# Designing a Binder for HypA: One Set of Changes at a Time

Let's begin with the two chains. Our target is the hydrogenase maturation factor HypA from Acidiferrobacter, possibly one domain of it, from a protein family that helps deliver nickel to hydrogenase enzymes.

Target, HypA: MHEMALCERLVAIIEGEAVSGSFRQVYSVSLEVGFLAGVEKDALQFGFQAVTRGTVAEGAVLRILPAAAQAECPLCGWQQTVSEPIRLCPVCDGPLSLSGGRELRIKEMEVE

Starting binder, a 67-residue minibinder: RRVRVDEPISERDAVISEKRFKARMKAFEEIDRTTPLSPKEFRYLEEFVEQNPEAREYLDRMKRRRQ

Co-folded model of the target and the binder:
Amino acid sequence: MHEMALCERLVAIIEGEAVSGSFRQVYSVSLEVGFLAGVEKDALQFGFQAVTRGTVAEGAVLRILPAAAQAECPLCGWQQTVSEPIRLCPVCDGPLSLSGGRELRIKEMEVE
Amino acid sequence: RRVRVDEPISERDAVISEKRFKARMKAFEEIDRTTPLSPKEFRYLEEFVEQNPEAREYLDRMKRRRQ
């Protein structure tokens, strides 16, 4: 399950920040996840709960923040910011080019 | 206080040692004892076992507990 590997990396980053920032407890972690990132949010929440046990982030709330994409039709020039999958241009039915929406980033934490 | 990180996450460098893997599987088992996994969560675990046969014994123990 690749969500578990992402959670392992996430916790490694959190632990590194705890050393440099000298905090001992994390209350929340904000994670930016694009709808094109190929990540199941429920699996991410499950993995986070498991991998944080015994760390400064145990019991912390994982806040999943959505990230949108830009859809552009190379045939007719239609473009829009989209937050869900779209394959075909609503104007000309041509295939869309999507950019962005693949973000997977830790943004911030609330700590003590 | 808030700490800004703003750093991408990649599974590319996720090297999971046998020790860390076992610790994670033990954590799943402990979570299931205190707050039983939902059917959906259990399905995630079953998928993980298919990809990582060494996790089989933990899944089997959890299944026996649920009988």
């Amino acid at each position: 399950m690749h969500e578990m590997a992402l959670c392992e990396r996430l916790v490694a980053i959190i632990e590194g920040e705890a050393v440099s920032g000298s905090f001992r407890q994390v209350y929340s972690v904000s994670l930016e996840v694009g709808f094109l990132a190929g990540v199941e949010k429920d699996a991410l929440q499950f993995g986070f709960q498991a991998v944080t046990r015994g760390t400064v982030a145990e019991g912390a709330v994982l806040r999943i923040l959505p990230a949108a994409a830009q859809a552009e039709c190379p045939l007719c020039g239609w473009q829009q910011t989209v937050s869900e999958p779209i394959r075909l241009c609503p104007v000309c039915d041509g295939p869309l080019s999507l950019s962005g929406g693949r973000e997977l980033r830790i943004k911030e934490m609330e700590v003590e | 206080r808030r700490v800004r990180v703003d750093e991408p996450i990649s599974e590319r460098d996720a090297v999971i040692s046998e020790k860390r893997f076992k610790a994670r599987m033990k954590a799943f088992e402990e979570i299931d004892r205190t707050t039983p996994l939902s059917p959906k969560e259990f399905r995630y675990l079953e998928e993980f076992v298919e990809q990582n046969p060494e996790a089989r014994e933990y899944l089997d123990r959890m299944k026996r507990r649920r009988q």

The site on HypA has two parts. One is helical, with nonpolar residues such as M4, L10, F46 and A50 set among the acids E8, E40 and D42. The other is a strand running from L104 to V111, where R105 and K107 carry positive charge and E108 and E110 negative charge.

Every structure and every outcome here is computed, not measured in a laboratory. At each step, changes are made to the best design so far, which I'll call the baseline.

## Step 1: D to W at position 6, K to E at position 40

Here a small acid in the binder's second strand becomes a large aromatic, and a lysine in its second helix becomes an acid. The pair is disfavored by the calculation, so the baseline stays. The model has no trustworthy placement for the binder before or after, so no contact can explain the drop. Both changes do alter charge, and that may matter.

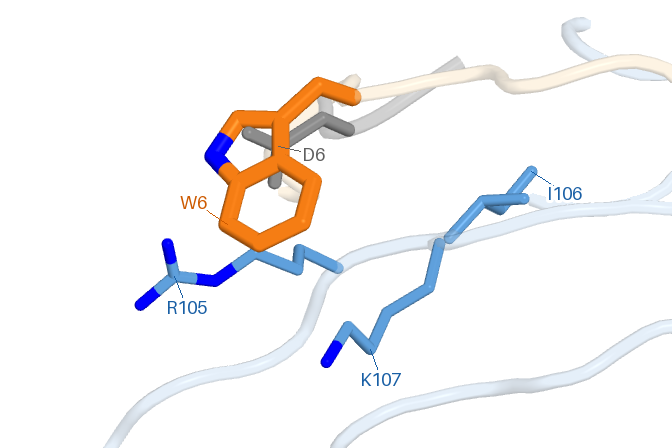
D to W at position 6, old side chain in gray and new in orange, with the target's R105, I106 and K107 in blue. Here and below, any dashes link polar atoms that lie close in one sampled model; only those that persist from model to model count as bonds in the text.

## Step 2: K to E at position 19, Y to F at position 44

Position 19 is in the first helix and flips from positive to negative; position 44, in the second, loses only a hydroxyl. Together they are predicted to be harmless, with computed binding about level, and the baseline stays. The pose is still uncertain, so we can't say what either residue does at the interface.

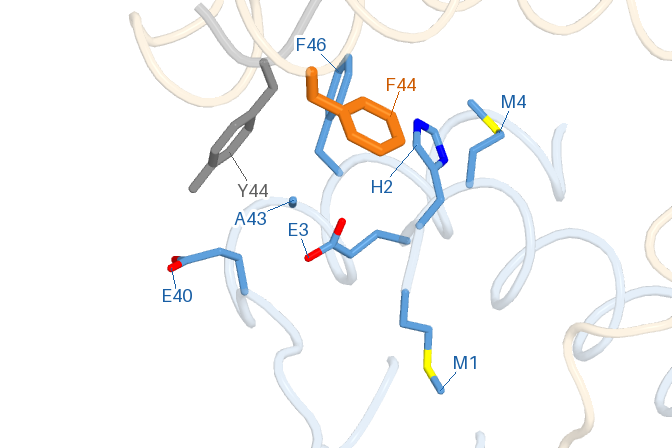
Y to F at position 44, near the target's M1, M4, E40, A43 and F46.

## Step 3: E to R at position 7, E to N at position 30, F to L at position 48

This step reverses a charge in the second strand, removes one in the first helix, and trades an aromatic for a smaller nonpolar residue in the second helix. Computed binding hardly moves, and the baseline stays. Without a dependable pose, the contacts cannot tell us why.

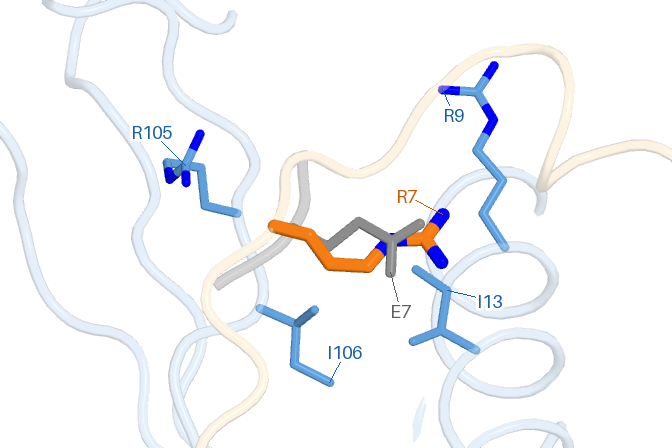
E to R at position 7, with the target's R9, I13, R105 and I106.

## Step 4: R to H at position 24, I to M at position 31

Both changes are in the first helix: a charged arginine becomes histidine, and a branched isoleucine becomes the longer, more flexible methionine. The pair is strongly favored by the calculation and becomes the new baseline. The binder now has a confident predicted pose. In it, H24 lies against the target's M4 and V51 and hydrogen-bonds to its E8, while M31 rests on F46, Q49 and A50. Methionine probably suits that nonpolar patch, but the two changes arrive together, so neither can claim the gain.

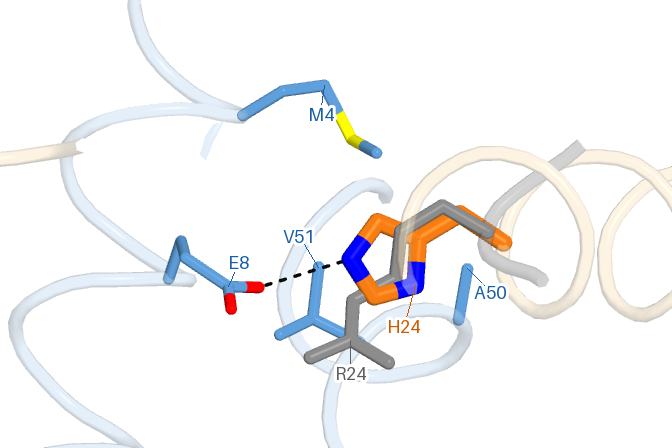
R to H at position 24, with the target's M4, E8, A50 and V51.

## Step 5: I to V at position 9, A to V at position 14, E to Q at position 41

Two of these positions are in loops, and 41 is in the second helix. The set is predicted to bind better, and all three changes are carried forward. V9 keeps its neighbors R9, L10 and I106 on the target, along with a backbone pairing to L104, and also touches the side chains of L104 and R105. A14 meets only the target's A5, whereas V14 reaches E8 and R9 as well. Q41 stays against F46, as the glutamate did. The extra nonpolar bulk at 14 may contribute, though this step can't separate the three.

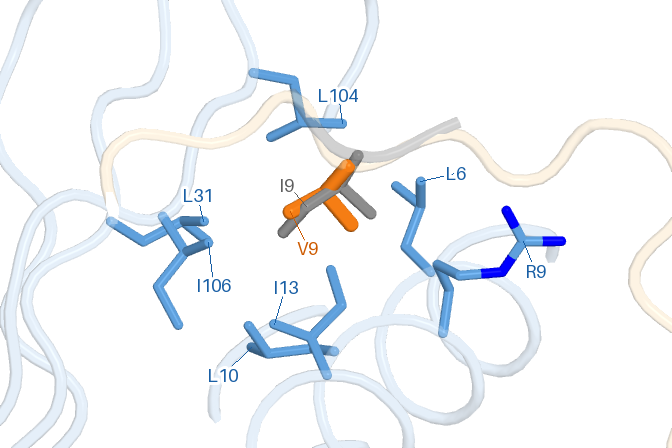
I to V at position 9, with the target's L10, L104 and I106 among the residues drawn.

## Step 6: P to E at position 8, E to D at position 11, R to D at position 12

All three fall where the second strand runs into the following loop. Computed binding goes down, and the baseline stays. Position 8 makes only light contact with the target's I13, L104 and R105, before and after. At 11, aspartate keeps the glutamate's hydrogen bond to H2. At 12, the arginine's backbone hydrogen bond to the target's R9 disappears, and the new aspartate finds no lasting partner. That lost bond may be part of the cost.

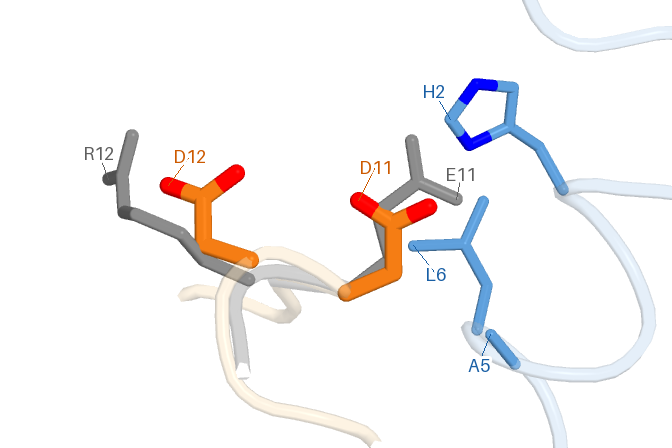
E to D at position 11 and R to D at position 12, with the target's H2, A5 and L6.

## Step 7: R to L at position 12, V to I at position 14, M to I at position 31

Position 12 turns nonpolar, 14 gains a little bulk, and 31 goes back to its original isoleucine. The trio is predicted to bind worse, so the baseline stands. R12's backbone bond to the target's R9 is lost again, I14 no longer touches E8, and I31 keeps Q49 and A50 but loses F46. Isoleucine's shorter reach could explain that last loss, but the step doesn't say which change hurts.

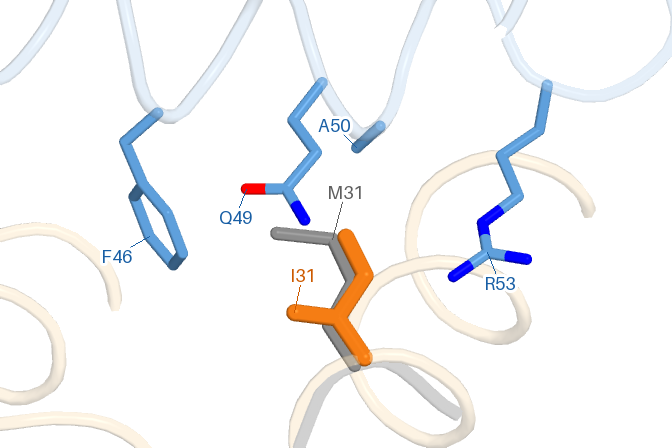
M to I at position 31, with the target's F46, Q49, A50 and R53.

## Step 8: E to D at position 11, Q to E at position 51

One change shortens an acid in the loop; the other gives a second-helix glutamine a negative charge. The pair is predicted to be harmless, and the baseline stays. D11 still hydrogen-bonds to the target's H2, and E51 still bonds to the backbone of M1. With both polar contacts kept, a level result seems reasonable.

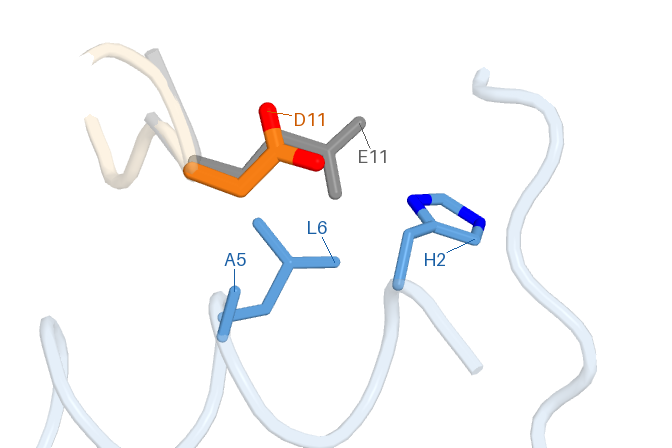
E to D at position 11, with the target's H2, A5 and L6.

## Step 9: E to D at position 11, Y to F at position 44, E to D at position 46

Two acids get shorter, and the tyrosine in the second helix loses its hydroxyl. Computed binding is about unchanged, and the baseline stays. Y44 touches the target's M1, E40, D42, A43 and F46 and hydrogen-bonds to E40. F44 gives up that bond but adds contacts with E3 and M4. Position 46 has no lasting contact either way. The aromatic ring probably does enough here without its hydroxyl.

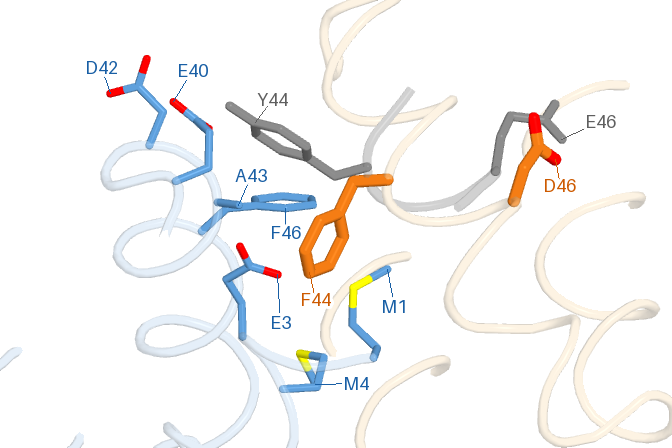
Y to F at position 44 and E to D at position 46, with the target's M1, M4, E40, A43 and F46.

## Step 10: D to M at position 6, Y to E at position 44, F to Y at position 48

The strand loses an acid, and in the second helix one aromatic becomes an acid while another gains a hydroxyl. This set is disfavored by the calculation, and the baseline stays. D6 forms salt bridges with the target's R105 and K107; M6 cannot, although its strand pairing with I106 and K107 survives. E44 sits near the target's E40, like charge facing like. Y48 still rests on M4. The likely trouble is charge, at 6, at 44 or at both.

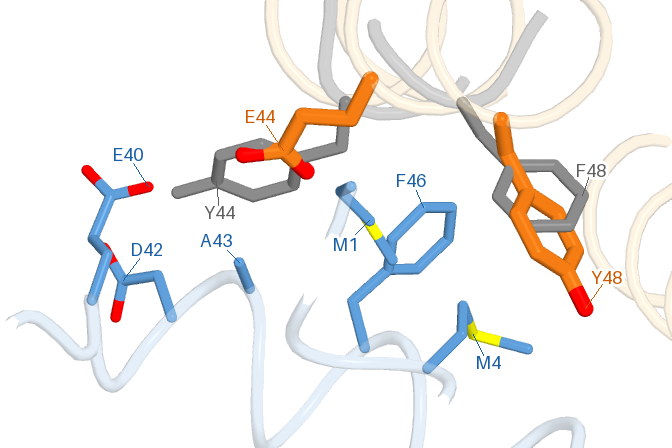
Y to E at position 44 and F to Y at position 48, with the target's M1, M4, E40 and F46.

## Step 11: R to I at position 4, I to V at position 16

An arginine in the first strand becomes nonpolar, and a loop isoleucine loses a little bulk. The pair is predicted to be very harmful, and the baseline stays. Yet both positions keep the neighbors they had: light contact with the target's K107 and E108 at 4, and E8 at 16. Elsewhere, R12's backbone bond to the target's R9 is lost, but the contacts don't really account for so large a fall.

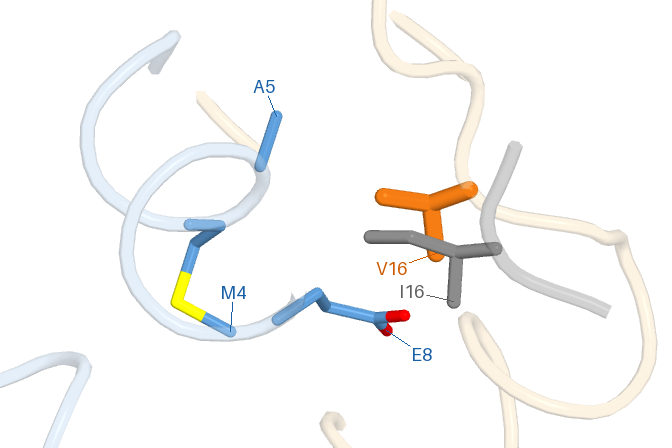
I to V at position 16, with the target's M4, A5 and E8.

## Step 12: E to D at position 11, L to F at position 45, F to Y at position 48

The acid at 11 shortens once more, and two nonpolar residues in the second helix change shape or polarity. Computed binding stays about level, as does the baseline. D11 holds its bond to the target's H2, F45 touches F46 more lightly than leucine did, and Y48 remains on M4. The nonpolar surface here seems able to accept different aromatic side chains.

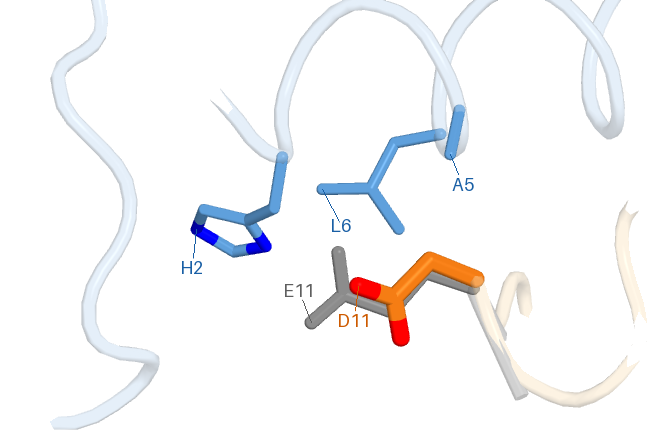
E to D at position 11, with the target's H2, A5 and L6 drawn alongside.

## Step 13: P to E at position 8, D to G at position 13

Proline gives way to an acid at the end of the second strand, and a loop aspartate loses its side chain. The calculation is indifferent, and the baseline stays. Position 8 only grazes the target's I13, L104 and R105, and position 13 only grazes R9, whichever residues are present. Such slight contacts probably leave little to lose.

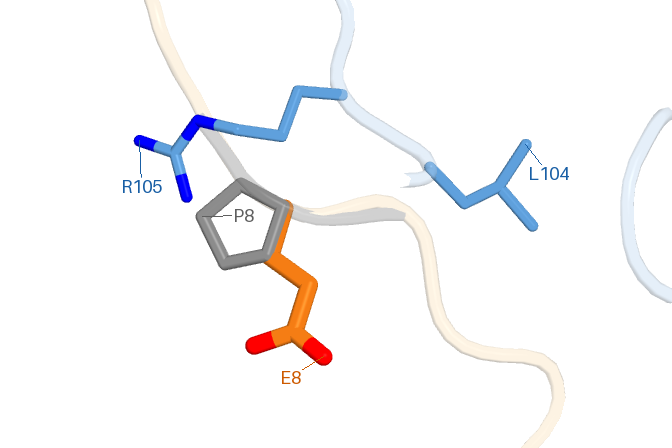
P to E at position 8, with the target's L104 and R105.

## Step 14: K to E at position 40, Y to F at position 44

Both changes are in the second helix: a charge reversal, and a tyrosine without its hydroxyl. They are predicted to be harmless together, and the baseline stays. K40 has a salt bridge with the target's D42, which the new glutamate cannot make. F44 loses the bond to the target's E40 but again touches E3 and M4. Those nonpolar contacts may offset the lost polar ones.

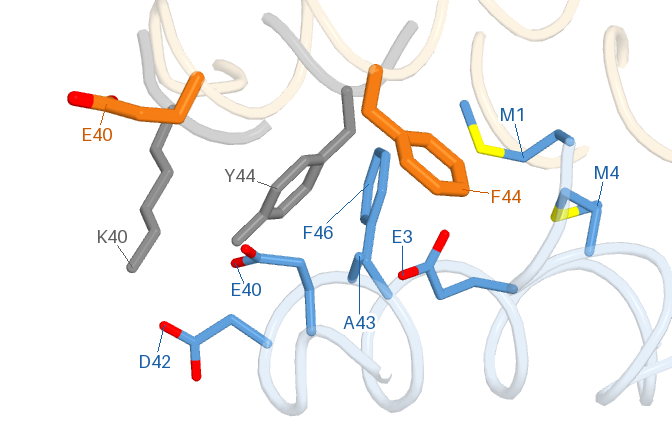
Y to F at position 44 and K to E at position 40, with the target's M4, E40, D42 and F46.

## Step 15: V to D at position 5, F to I at position 48

A nonpolar residue beside the second strand becomes an acid, and an aromatic in the second helix becomes aliphatic. Computed binding is about the same, and the baseline stays. V5 lies on the target's E17 and I106; D5 keeps its backbone pairing with K107 but puts a negative charge near E17. D6 also loses its backbone pairing with I106 and K107. I48 still covers M4 and adds M1. Why the losses cost so little is not clear from the contacts.

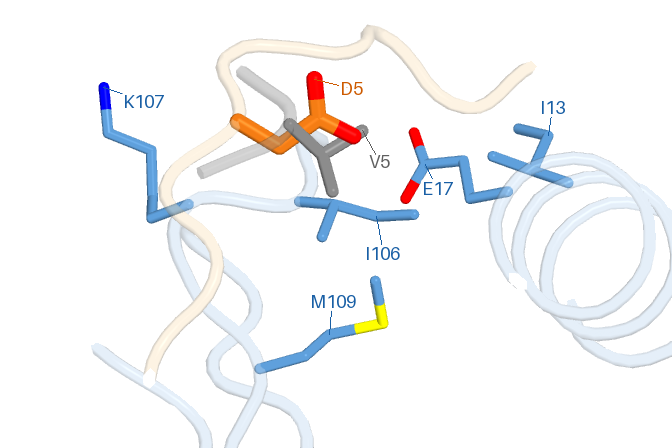
V to D at position 5, with the target's E17, I106 and K107.

## Step 16: S to A at position 10, E to L at position 11

Two neighboring loop residues lose their polar groups. The pair is predicted to bind worse, and the baseline stays. A10 makes only light contact, as serine did. E11 hydrogen-bonds to the target's H2 and touches A5 and L6; L11 keeps only L6. R12's backbone bond to the target's R9 goes too. A nonpolar side chain at 11 cannot replace the acid's bond to H2, which may explain part of the decline.

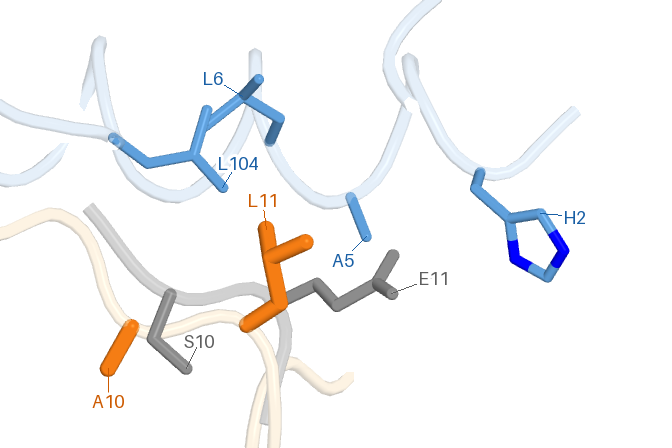
E to L at position 11 and S to A at position 10, with the target's H2, A5, L6 and L104.

## Step 17: M to Y at position 31, Y to H at position 44

A flexible methionine in the first helix becomes a bulky aromatic, and a tyrosine in the second becomes histidine. Computed binding drops sharply, and the baseline stays. The confident pose is gone, so there are no new contacts to compare. In the baseline, M31 covers the target's F46, Q49 and A50, while Y44 spans M1 to F46. Tyrosine's rigid bulk may fit poorly at 31, but the pair leaves that open.

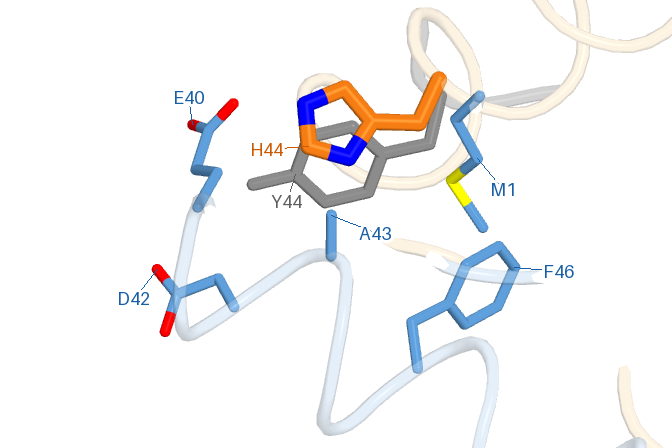
Y to H at position 44, laid onto the earlier design's pose, with the target's M1, E40, D42, A43 and F46.

## Step 18: R to W at position 1, D to V at position 6

The first strand swaps a charge for a large aromatic, and the second swaps an acid for a nonpolar residue. The pair is disfavored by the calculation, and the baseline stays. W1 loses R1's hydrogen bond to the backbone of the target's G21, but keeps V111 and gains F23 and E112. V6 has neither the salt bridges to R105 and K107 nor the strand pairing. Losing the acid beside two positive residues is a plausible cause.

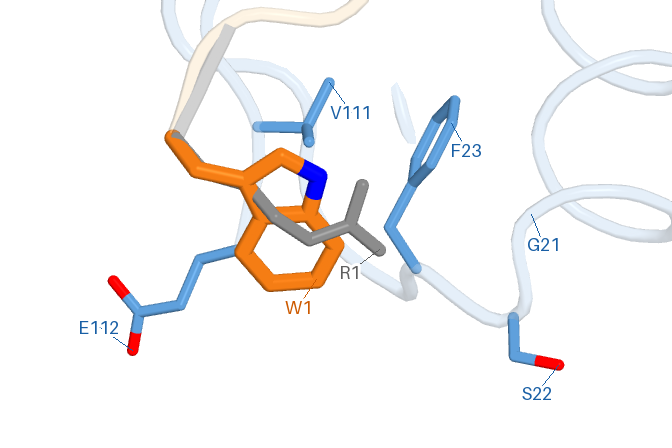
R to W at position 1, with the target's G21, F23, V111 and E112.

## Step 19: E to D at position 7, R to L at position 20

An acid in the second strand shortens, and an arginine in the first helix becomes nonpolar. Computed binding goes down, and the baseline stays. D7 behaves as E7 did, paired through its backbone with the target's I106 and close to the like charge of E17. R20 has a salt bridge with the target's E8; L20 still touches E8 but cannot pair with its charge. That loss is the likelier reason.

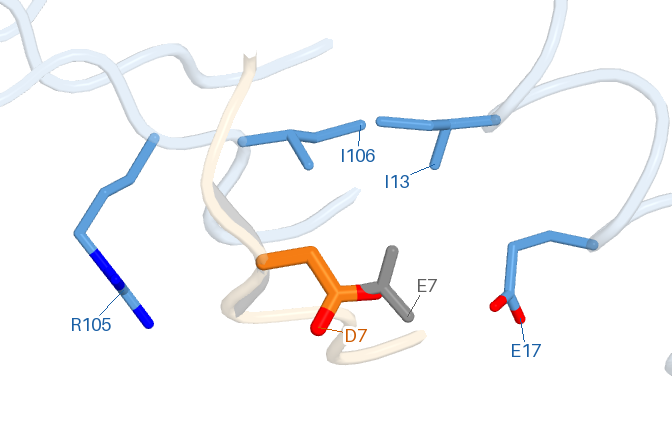
E to D at position 7, with the target's I13, E17, R105 and I106.

## The design we end with

The best design overall is the baseline set at step 5. It carries H24 and M31 from step 4, and V9, V14 and Q41 from step 5. It is predicted to bind far better than the starting design, in a confident pose.

Final binder: RRVRVDEPVSERDVVISEKRFKAHMKAFEEMDRTTPLSPKQFRYLEEFVEQNPEAREYLDRMKRRRQ

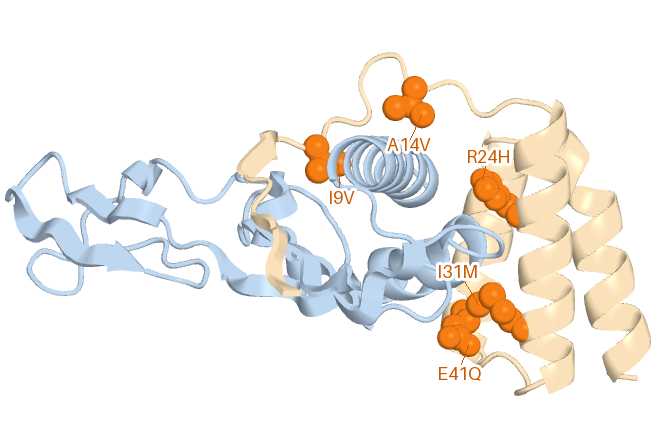
The whole final complex, target in pale blue and binder in pale orange, with side chains that differ from the start as orange spheres.

## What this target wants from a binder

Along HypA's strand, the predictions favor a binder strand with an acid at position 6, facing R105 and K107. Tryptophan, methionine and valine there all belong to steps that decline, though each has company. V3 lies on the target's F23, M109 and V111, and R2 pairs with E108 and E110; both look useful but go untested.

In the loop, keep an acid at 11 for the target's H2. Aspartate serves about as well as glutamate, while leucine appears in a declining pair. Valine at 9 and 14 belongs to a favored set. Protect the backbone bond from R12 to the target's R9: each time it is reported lost, computed binding falls, though always amid other changes.

On the first helix, the predictions favor a positive residue at 20 to meet the target's E8, histidine at 24, and methionine at 31 over F46, Q49 and A50. Isoleucine and tyrosine at 31 both appear in steps that decline.

The second helix is more forgiving. Position 44 takes tyrosine or phenylalanine, but glutamate and histidine come with declines. Position 48 needs only a nonpolar or aromatic side chain over M4. Salt bridges from K40 and R43 to the target's D42 and E40 seem dispensable, since steps without them can stay level.

Above all, avoid removing charges that pair with the target's E8, R105 and K107, and avoid placing an acid at 44 beside E40. Most changes were tried in groups, so these are leanings of the model, and testing them one at a time would be the natural next experiment.